Mutating a nanobody against glutaredoxin

The target is glutaredoxin: MTTTTLEKIQLQIAENPILLYMKGSPKLPSCGFSAQAVQALSACGERFAYVDILQNPDIRAELPKYANWPTFPQLWVDGELVGGCDIVIEMYQRGELQQLIKETADKYRSQPAEQQ

The starting nanobody, numbered sequentially along its chain, is: QVQLQESGGGLVQAGGSLRLSCATSTHISRSWVMAWFRQAPGKEREFVAVLKWSRGRADYANSVKNRFTISRDNAKNTVYLQMNSLKPEDTAVYYCAAGRISYGYDLSDSDYNWGQGTQVTVSS

This is the structural model for those sequences.
Amino acid sequence: MTTTTLEKIQLQIAENPILLYMKGSPKLPSCGFSAQAVQALSACGERFAYVDILQNPDIRAELPKYANWPTFPQLWVDGELVGGCDIVIEMYQRGELQQLIKETADKYRSQPAEQQ
Amino acid sequence: QVQLQESGGGLVQAGGSLRLSCATSTHISRSWVMAWFRQAPGKEREFVAVLKWSRGRADYANSVKNRFTISRDNAKNTVYLQMNSLKPEDTAVYYCAAGRISYGYDLSDSDYNWGQGTQVTVSS
């Protein structure tokens, strides 16, 4: 049984506290908007997952419809769409991105003791 | 690698309730995400519910919100889907899915473990 593109998107967003859909990779961004967004996100100092939508054309086609957001990059935090490049940069300049990213990473690392 | 087994399906009248179970072949750590999907005849498989480990929160498809509840019993290595106020349009094969939380790298080739499914039939 194979996972559909939509299912993959839904699970990726649910699984990953900090997730960036971008053109290229953090090491080699393929457009200026992705480069700026990933630079700001990286400067927040927490690990994040990413998807290079140029290597994933099925996700590139489906995610804008699912998100109701037509462009890349897209930053998703704790299951919610934060926004694209302009929003990410504005939040970084105001210190708001750093706070959001740190709080999210802290929540994941400080999960409650295993429930039994 | 992880094997999933759904159970609890059956025939139920509209307005009724069922509880589905998804047993795992091994202990599922806090780094795993558990979800339910369903597939009605002739339709694509659709999202139903997910239990997220990062906050312990559940998310639901709009069509089942306030009627279905996902939960977990770690001692039994089991995830549940409580389905209340069932409607004929809830008729489907229900699948449990599991994935590991990935953090800090490329997700391009993410894959997920699926159960074999359990049939739920809601009669009018």

All structures and effects on binding here are computed rather than measured, reflecting how a structure prediction model judges the interface.

Q: What does Y105M, in the nanobody's CDR3 loop, do?

A: It is predicted to strengthen binding. Methionine keeps the tyrosine's backbone hydrogen bond with target Y50 and adds packing against target F48 and Y50, probably because its flexible, nonpolar chain fits against these rings. Binder R55 loses a salt bridge to target D78, while binder W53 gains contacts. This design becomes the parent sequence.

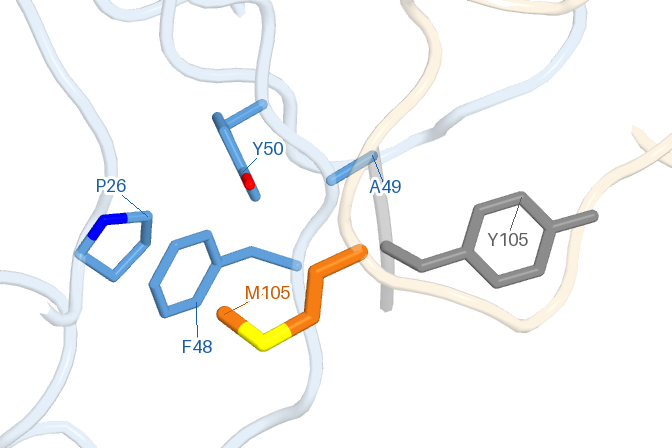
Y105M beside target F48 and Y50, with the old side chain gray, the new one orange and target residues blue. The close-ups each come from a single predicted structure, whose polar contacts are dashed; only those that persist from model to model count as bonds in the text.

Q: How do V50A in CDR2 and S108A in CDR3 fare together?

A: The calculation disfavors them. Binder V50 only grazes target A14, while S108 hydrogen-bonds to target N56. Alanine lacks serine's hydroxyl, but the model cannot place this design reliably, and neither mutation can be singled out.

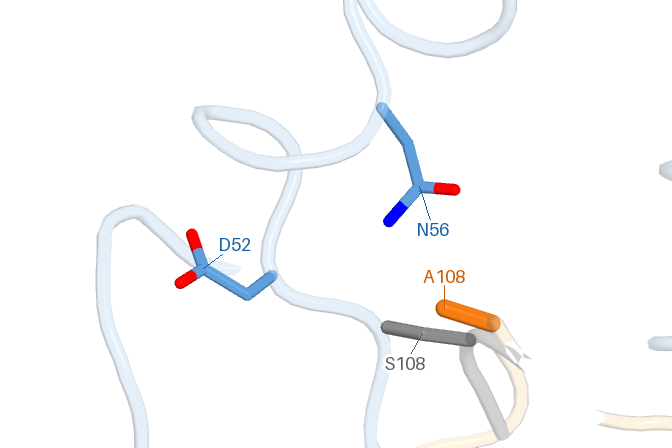
S108A near target D52 and N56.

Q: What about D106N in CDR3?

A: It comes out behind in the prediction. Binder D106 rests against target Y50, and the variant has no dependable pose. Asparagine is similar in size but neutral, so the charge may matter.

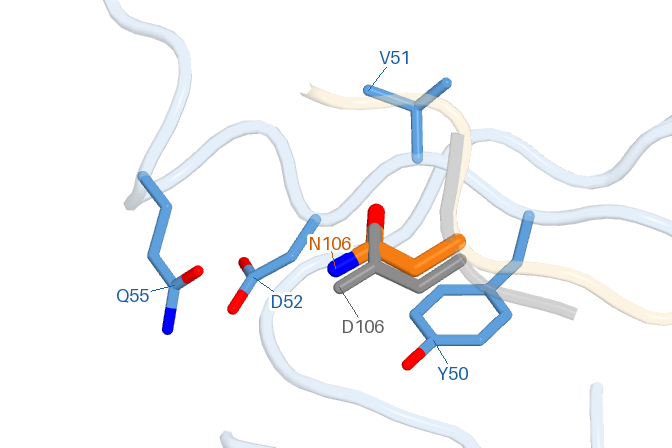
D106N near target Y50, D52 and Q55.

Q: What follows from R57K in CDR2 with S102N in CDR3?

A: Predicted binding is about the same. Binder R57 forms a salt bridge with target D78 but lies near the like-charged K107, whereas lysine makes no lasting contact, so losing both attraction and repulsion may even out. Position 102 stays marginal, and the parent sequence is kept.

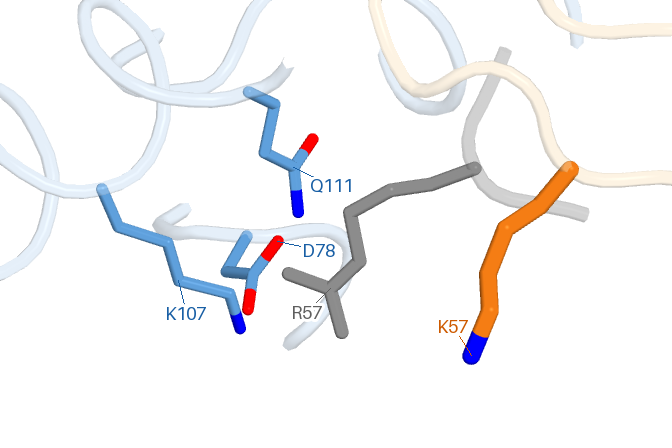
R57K near target D78, K107 and Q111.

Q: How does the model treat S108R in CDR3?

A: It finds this design far less likely to bind. A small residue that hydrogen-bonds to target N56 becomes long and charged. With no trustworthy pose the cause is uncertain, though both replacements so far remove the hydroxyl.

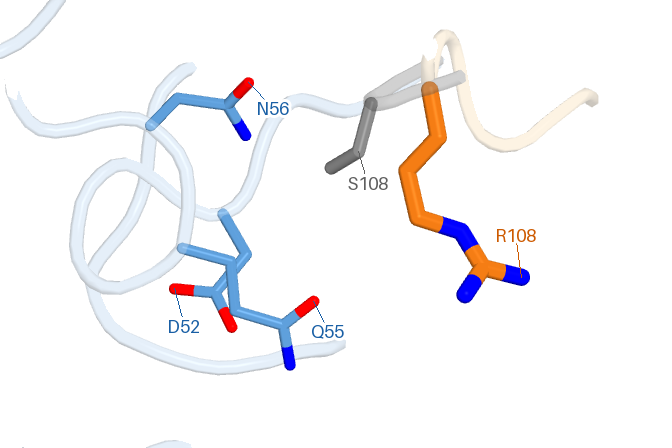
S108R near target D52, Q55 and N56.

Q: What does W32S in CDR1 do?

A: It comes out far ahead in the prediction. The tryptophan has no consistent target contact, and serine only brushes target E15. Elsewhere, binder V33 and I101 gain packing on target L11, and binder F47 on target Q10, so removing the bulky ring may let other residues settle closer. The parent sequence now includes W32S.

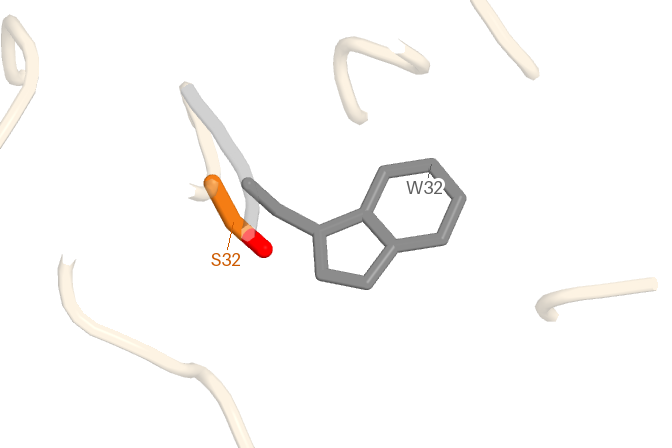
W32S, with no target residue close enough to draw.

Q: And S29G, also in CDR1?

A: It is predicted to weaken binding greatly. Neither residue holds a steady target contact, yet the pose shifts, parting binder V33 from target L11 and binder K52 from target A14. Glycine may make the loop too flexible.

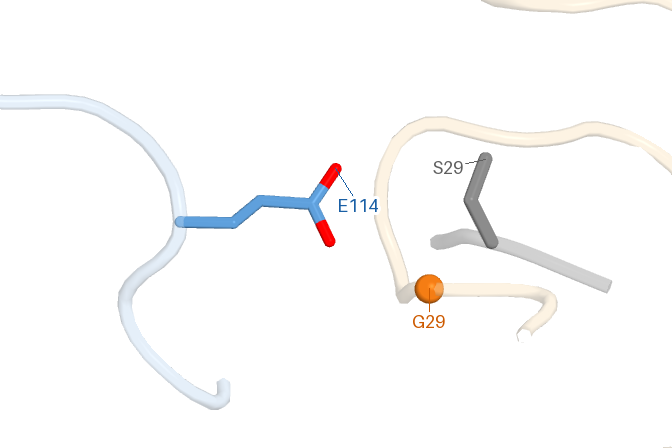
S29G near target E114.

Q: What happens with S32A in CDR1 and D106L in CDR3?

A: The pair is strongly disfavored by the calculation. In the parent sequence, S32 skims target E15 and D106 lies against target Y50. Both become nonpolar and no reliable complex emerges, leaving their separate effects unknown.

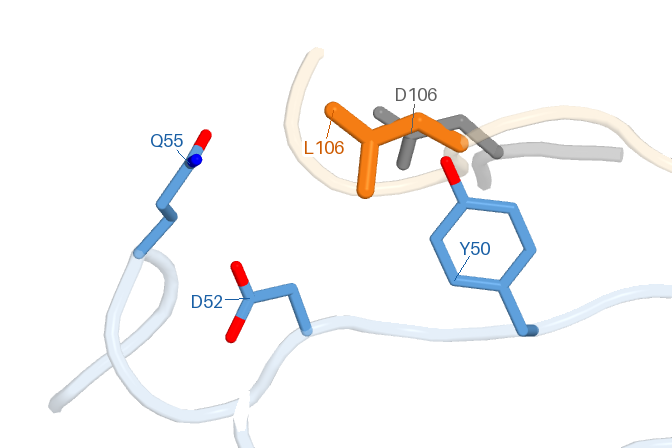
D106L near target Y50, D52 and Q55.

Q: How does R55M in CDR2 fare?

A: By the model, it is much less likely to bind. Arginine touches target P112, whereas methionine meets target Y108 in a shifted pose. Binder K52 gains a salt bridge to target D78, but binder V33 and W53 lose packing, apparently a poor exchange.

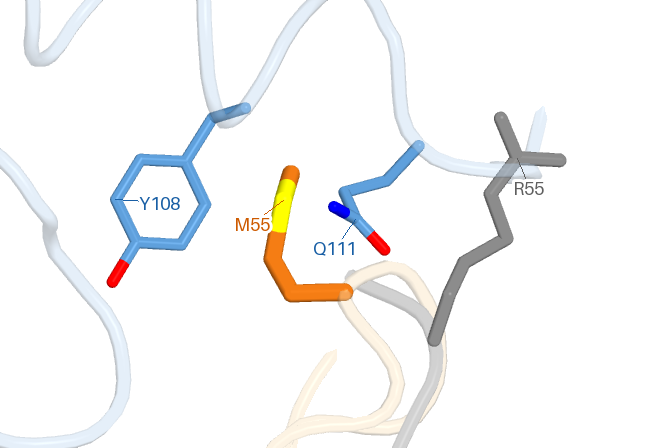
R55M near target Y108 and Q111, with the old binder laid onto the new pose.

Q: What do L107Y and S110W do in CDR3?

A: They fall far behind in the prediction. Binder L107 nestles among target Q12, N16, L19 and A49 while its backbone bonds to Q12 and Y50, and binder S110 lightly touches target K8, L11 and Q12. Two large rings may not fit here, although there is no credible pose to confirm it.

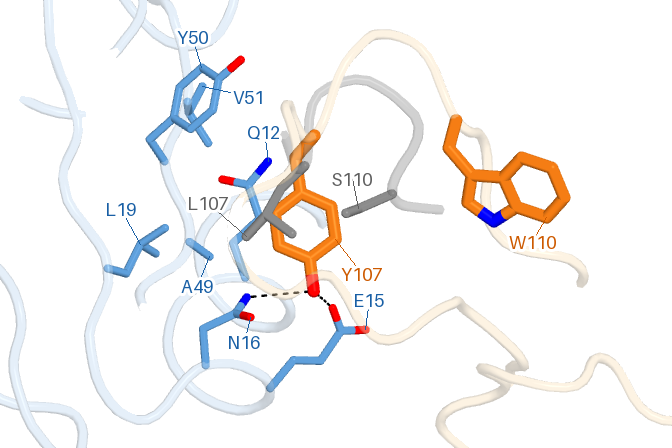
L107Y and S110W near target Q12, N16, L19 and A49.

Q: What do I101V and L107V do in the same loop?

A: The calculation favors them. Binder V101 loses the isoleucine's packing on target L11 and only grazes E15. V107 gives up packing on target Q12 and L19 but keeps N16, A49 and both backbone hydrogen bonds. Binder S108 trades its bond to target N56 for contact with V51, and binder S110 now rests on target L11. Shorter side chains may let the loop sit closer, though neither is tested alone. Both join the parent sequence.

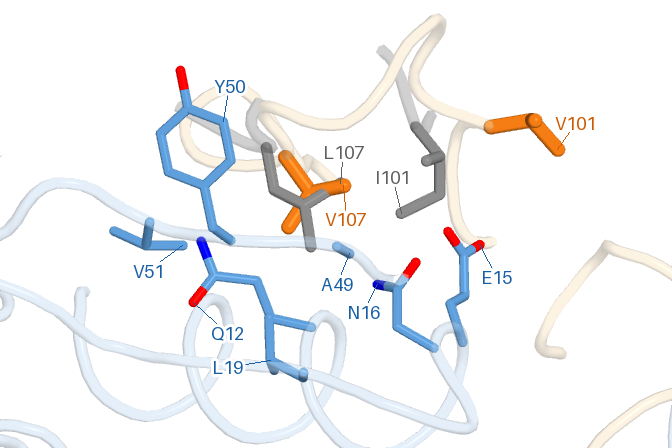
L107V and I101V near target Q12, E15, N16 and A49.

Q: What comes of K52R in CDR2 with D106N in CDR3?

A: Much weaker binding is predicted. Each position keeps its target partner, A14 and Y50 respectively, but binder V33 and S110 leave target L11, and binder R57 loses its salt bridge to target D78. Either mutation could be responsible.

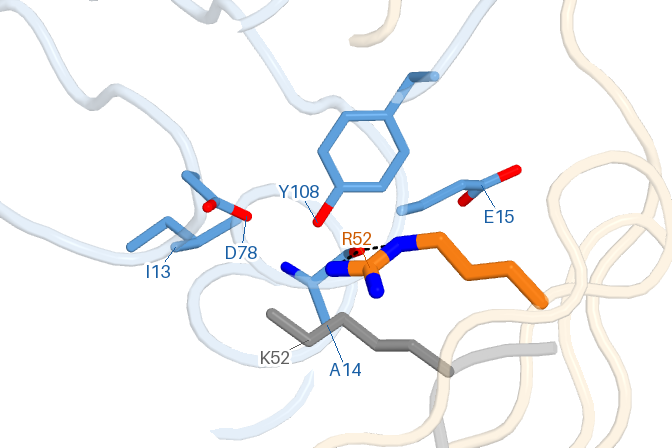
K52R near target A14, E15 and D78.

Q: And V101Y with D106N, both in CDR3?

A: This design lands far behind in the prediction. Tyrosine makes fuller contact with target E15 than valine does, and N106 stays on target Y50. However, the pose moves, and binder V107, S108 and S110 lose contacts with target Q12, V51 and L11 respectively, suggesting a less well seated loop.

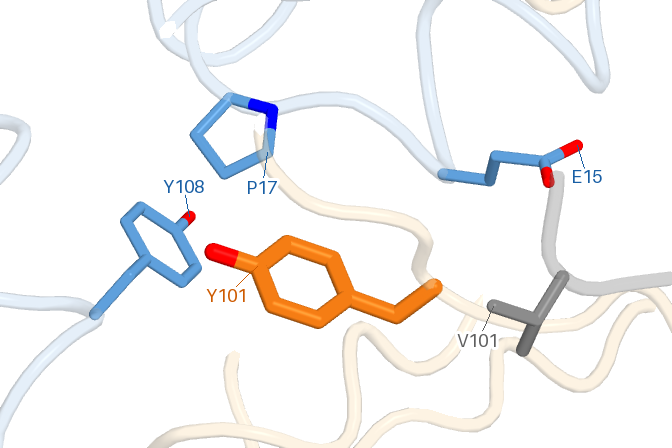
V101Y near target E15, P17 and Y108, with the old binder laid onto the new pose.

Q: What does S110E in CDR3 do?

A: The calculation disfavors it heavily. Serine sits against target L11, whereas glutamate puts a negative charge near target E15. Repulsion is a plausible cause, and binder V107 also loses its backbone bond to target Q12.

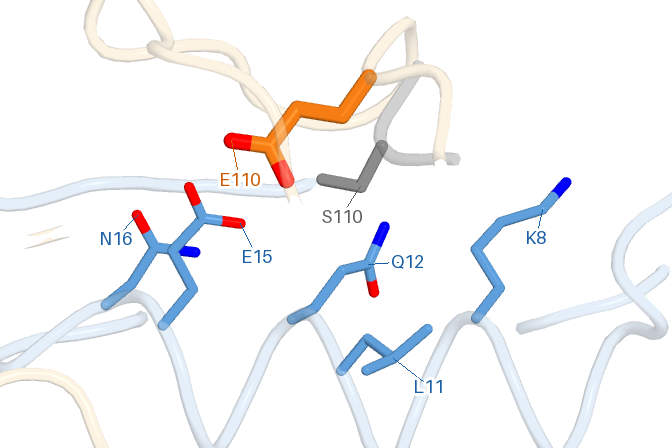
S110E near target L11, Q12 and E15.

Q: How does S29G fare in the current parent sequence?

A: It is again far less likely to bind, by the model. Serine just reaches target E114, and glycine has no stable contact. Binder V33 loses packing on target L11 and A14, which fits an indirect role for S29 in shaping CDR1.

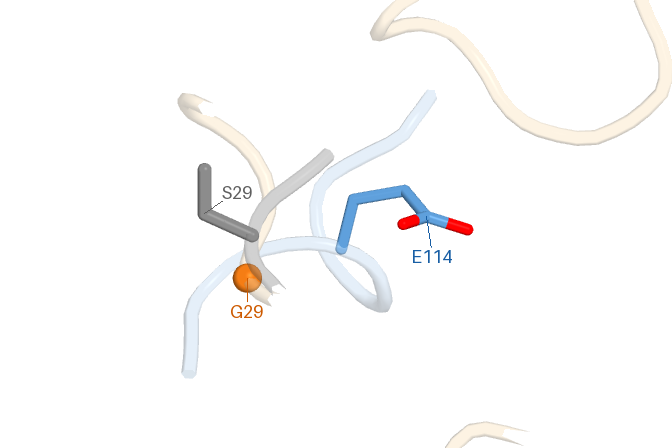
S29G beside target E114.

Q: What about D106N alone in this parent sequence?

A: It is predicted to weaken binding sharply. Contact with target Y50 survives, but the pose shifts, and binder V33 and K52 come off target L11 and A14 respectively. Aspartate may help orient the loop, though its contacts do not show how. This mutation could account for much of the loss in the two pairs containing it.

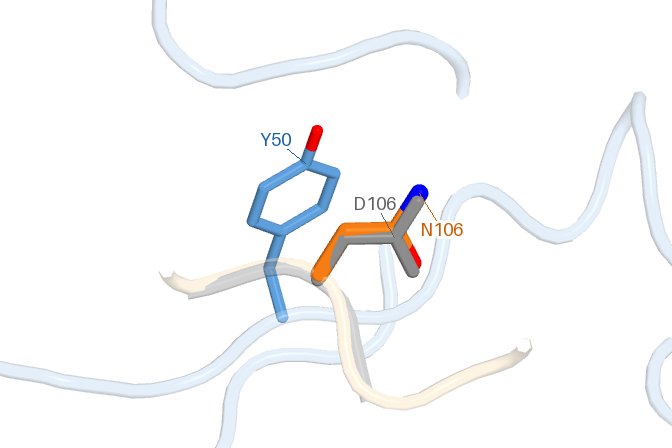
D106N beside target Y50.

Q: What does K52Q in CDR2 do?

A: It trails far behind in the prediction. Lysine lies against target A14, and the glutamine design cannot be placed with confidence. That contact alone does not explain so large a loss.

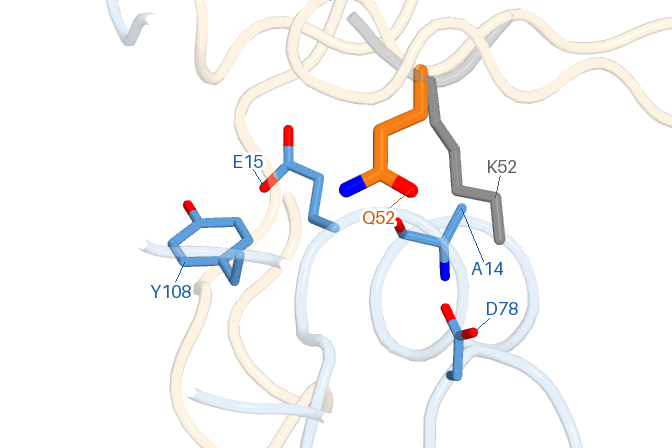
K52Q near target A14, E15 and D78, with the variant laid onto the earlier design's pose.

The best design carries W32S, I101V, Y105M and L107V. It comes out far ahead of the start in the prediction, with a confidently modelled interface.

Its sequence is: QVQLQESGGGLVQAGGSLRLSCATSTHISRSSVMAWFRQAPGKEREFVAVLKWSRGRADYANSVKNRFTISRDNAKNTVYLQMNSLKPEDTAVYYCAAGRVSYGMDVSDSDYNWGQGTQVTVSS

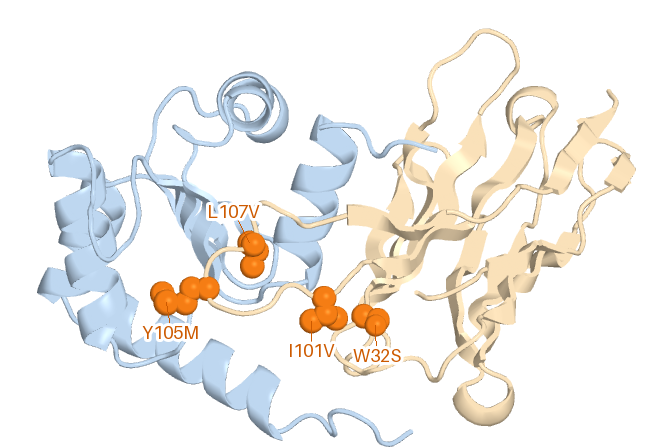
The final complex, with the target pale blue, the binder pale orange and side chains that differ from the start as orange spheres.

Against glutaredoxin, the predictions favor a CDR3 whose backbone at 105 and 107 pairs with the target strand at Y50. They prefer flexible, nonpolar methionine at 105 against target F48 and Y50, aspartate at 106, compact valines at 101 and 107 (tested as a pair), and small serines at 108 and 110. Along the target helix, binder V33 covers L11, A14 and E15, and binder K52 meets A14. Binder F37, R45, Y112 and W114, all left unmutated, gather around target E7, with R45 supplying a salt bridge.

The predictions also favor serines at binder positions 29 and 32, despite their scant contact, and keeping K52 and R55. They argue against glycine at 29, tryptophan at 32, a neutral residue at 106, arginine at 108, large rings at 107 and 110 together, and a negative charge at 110 beside target E15.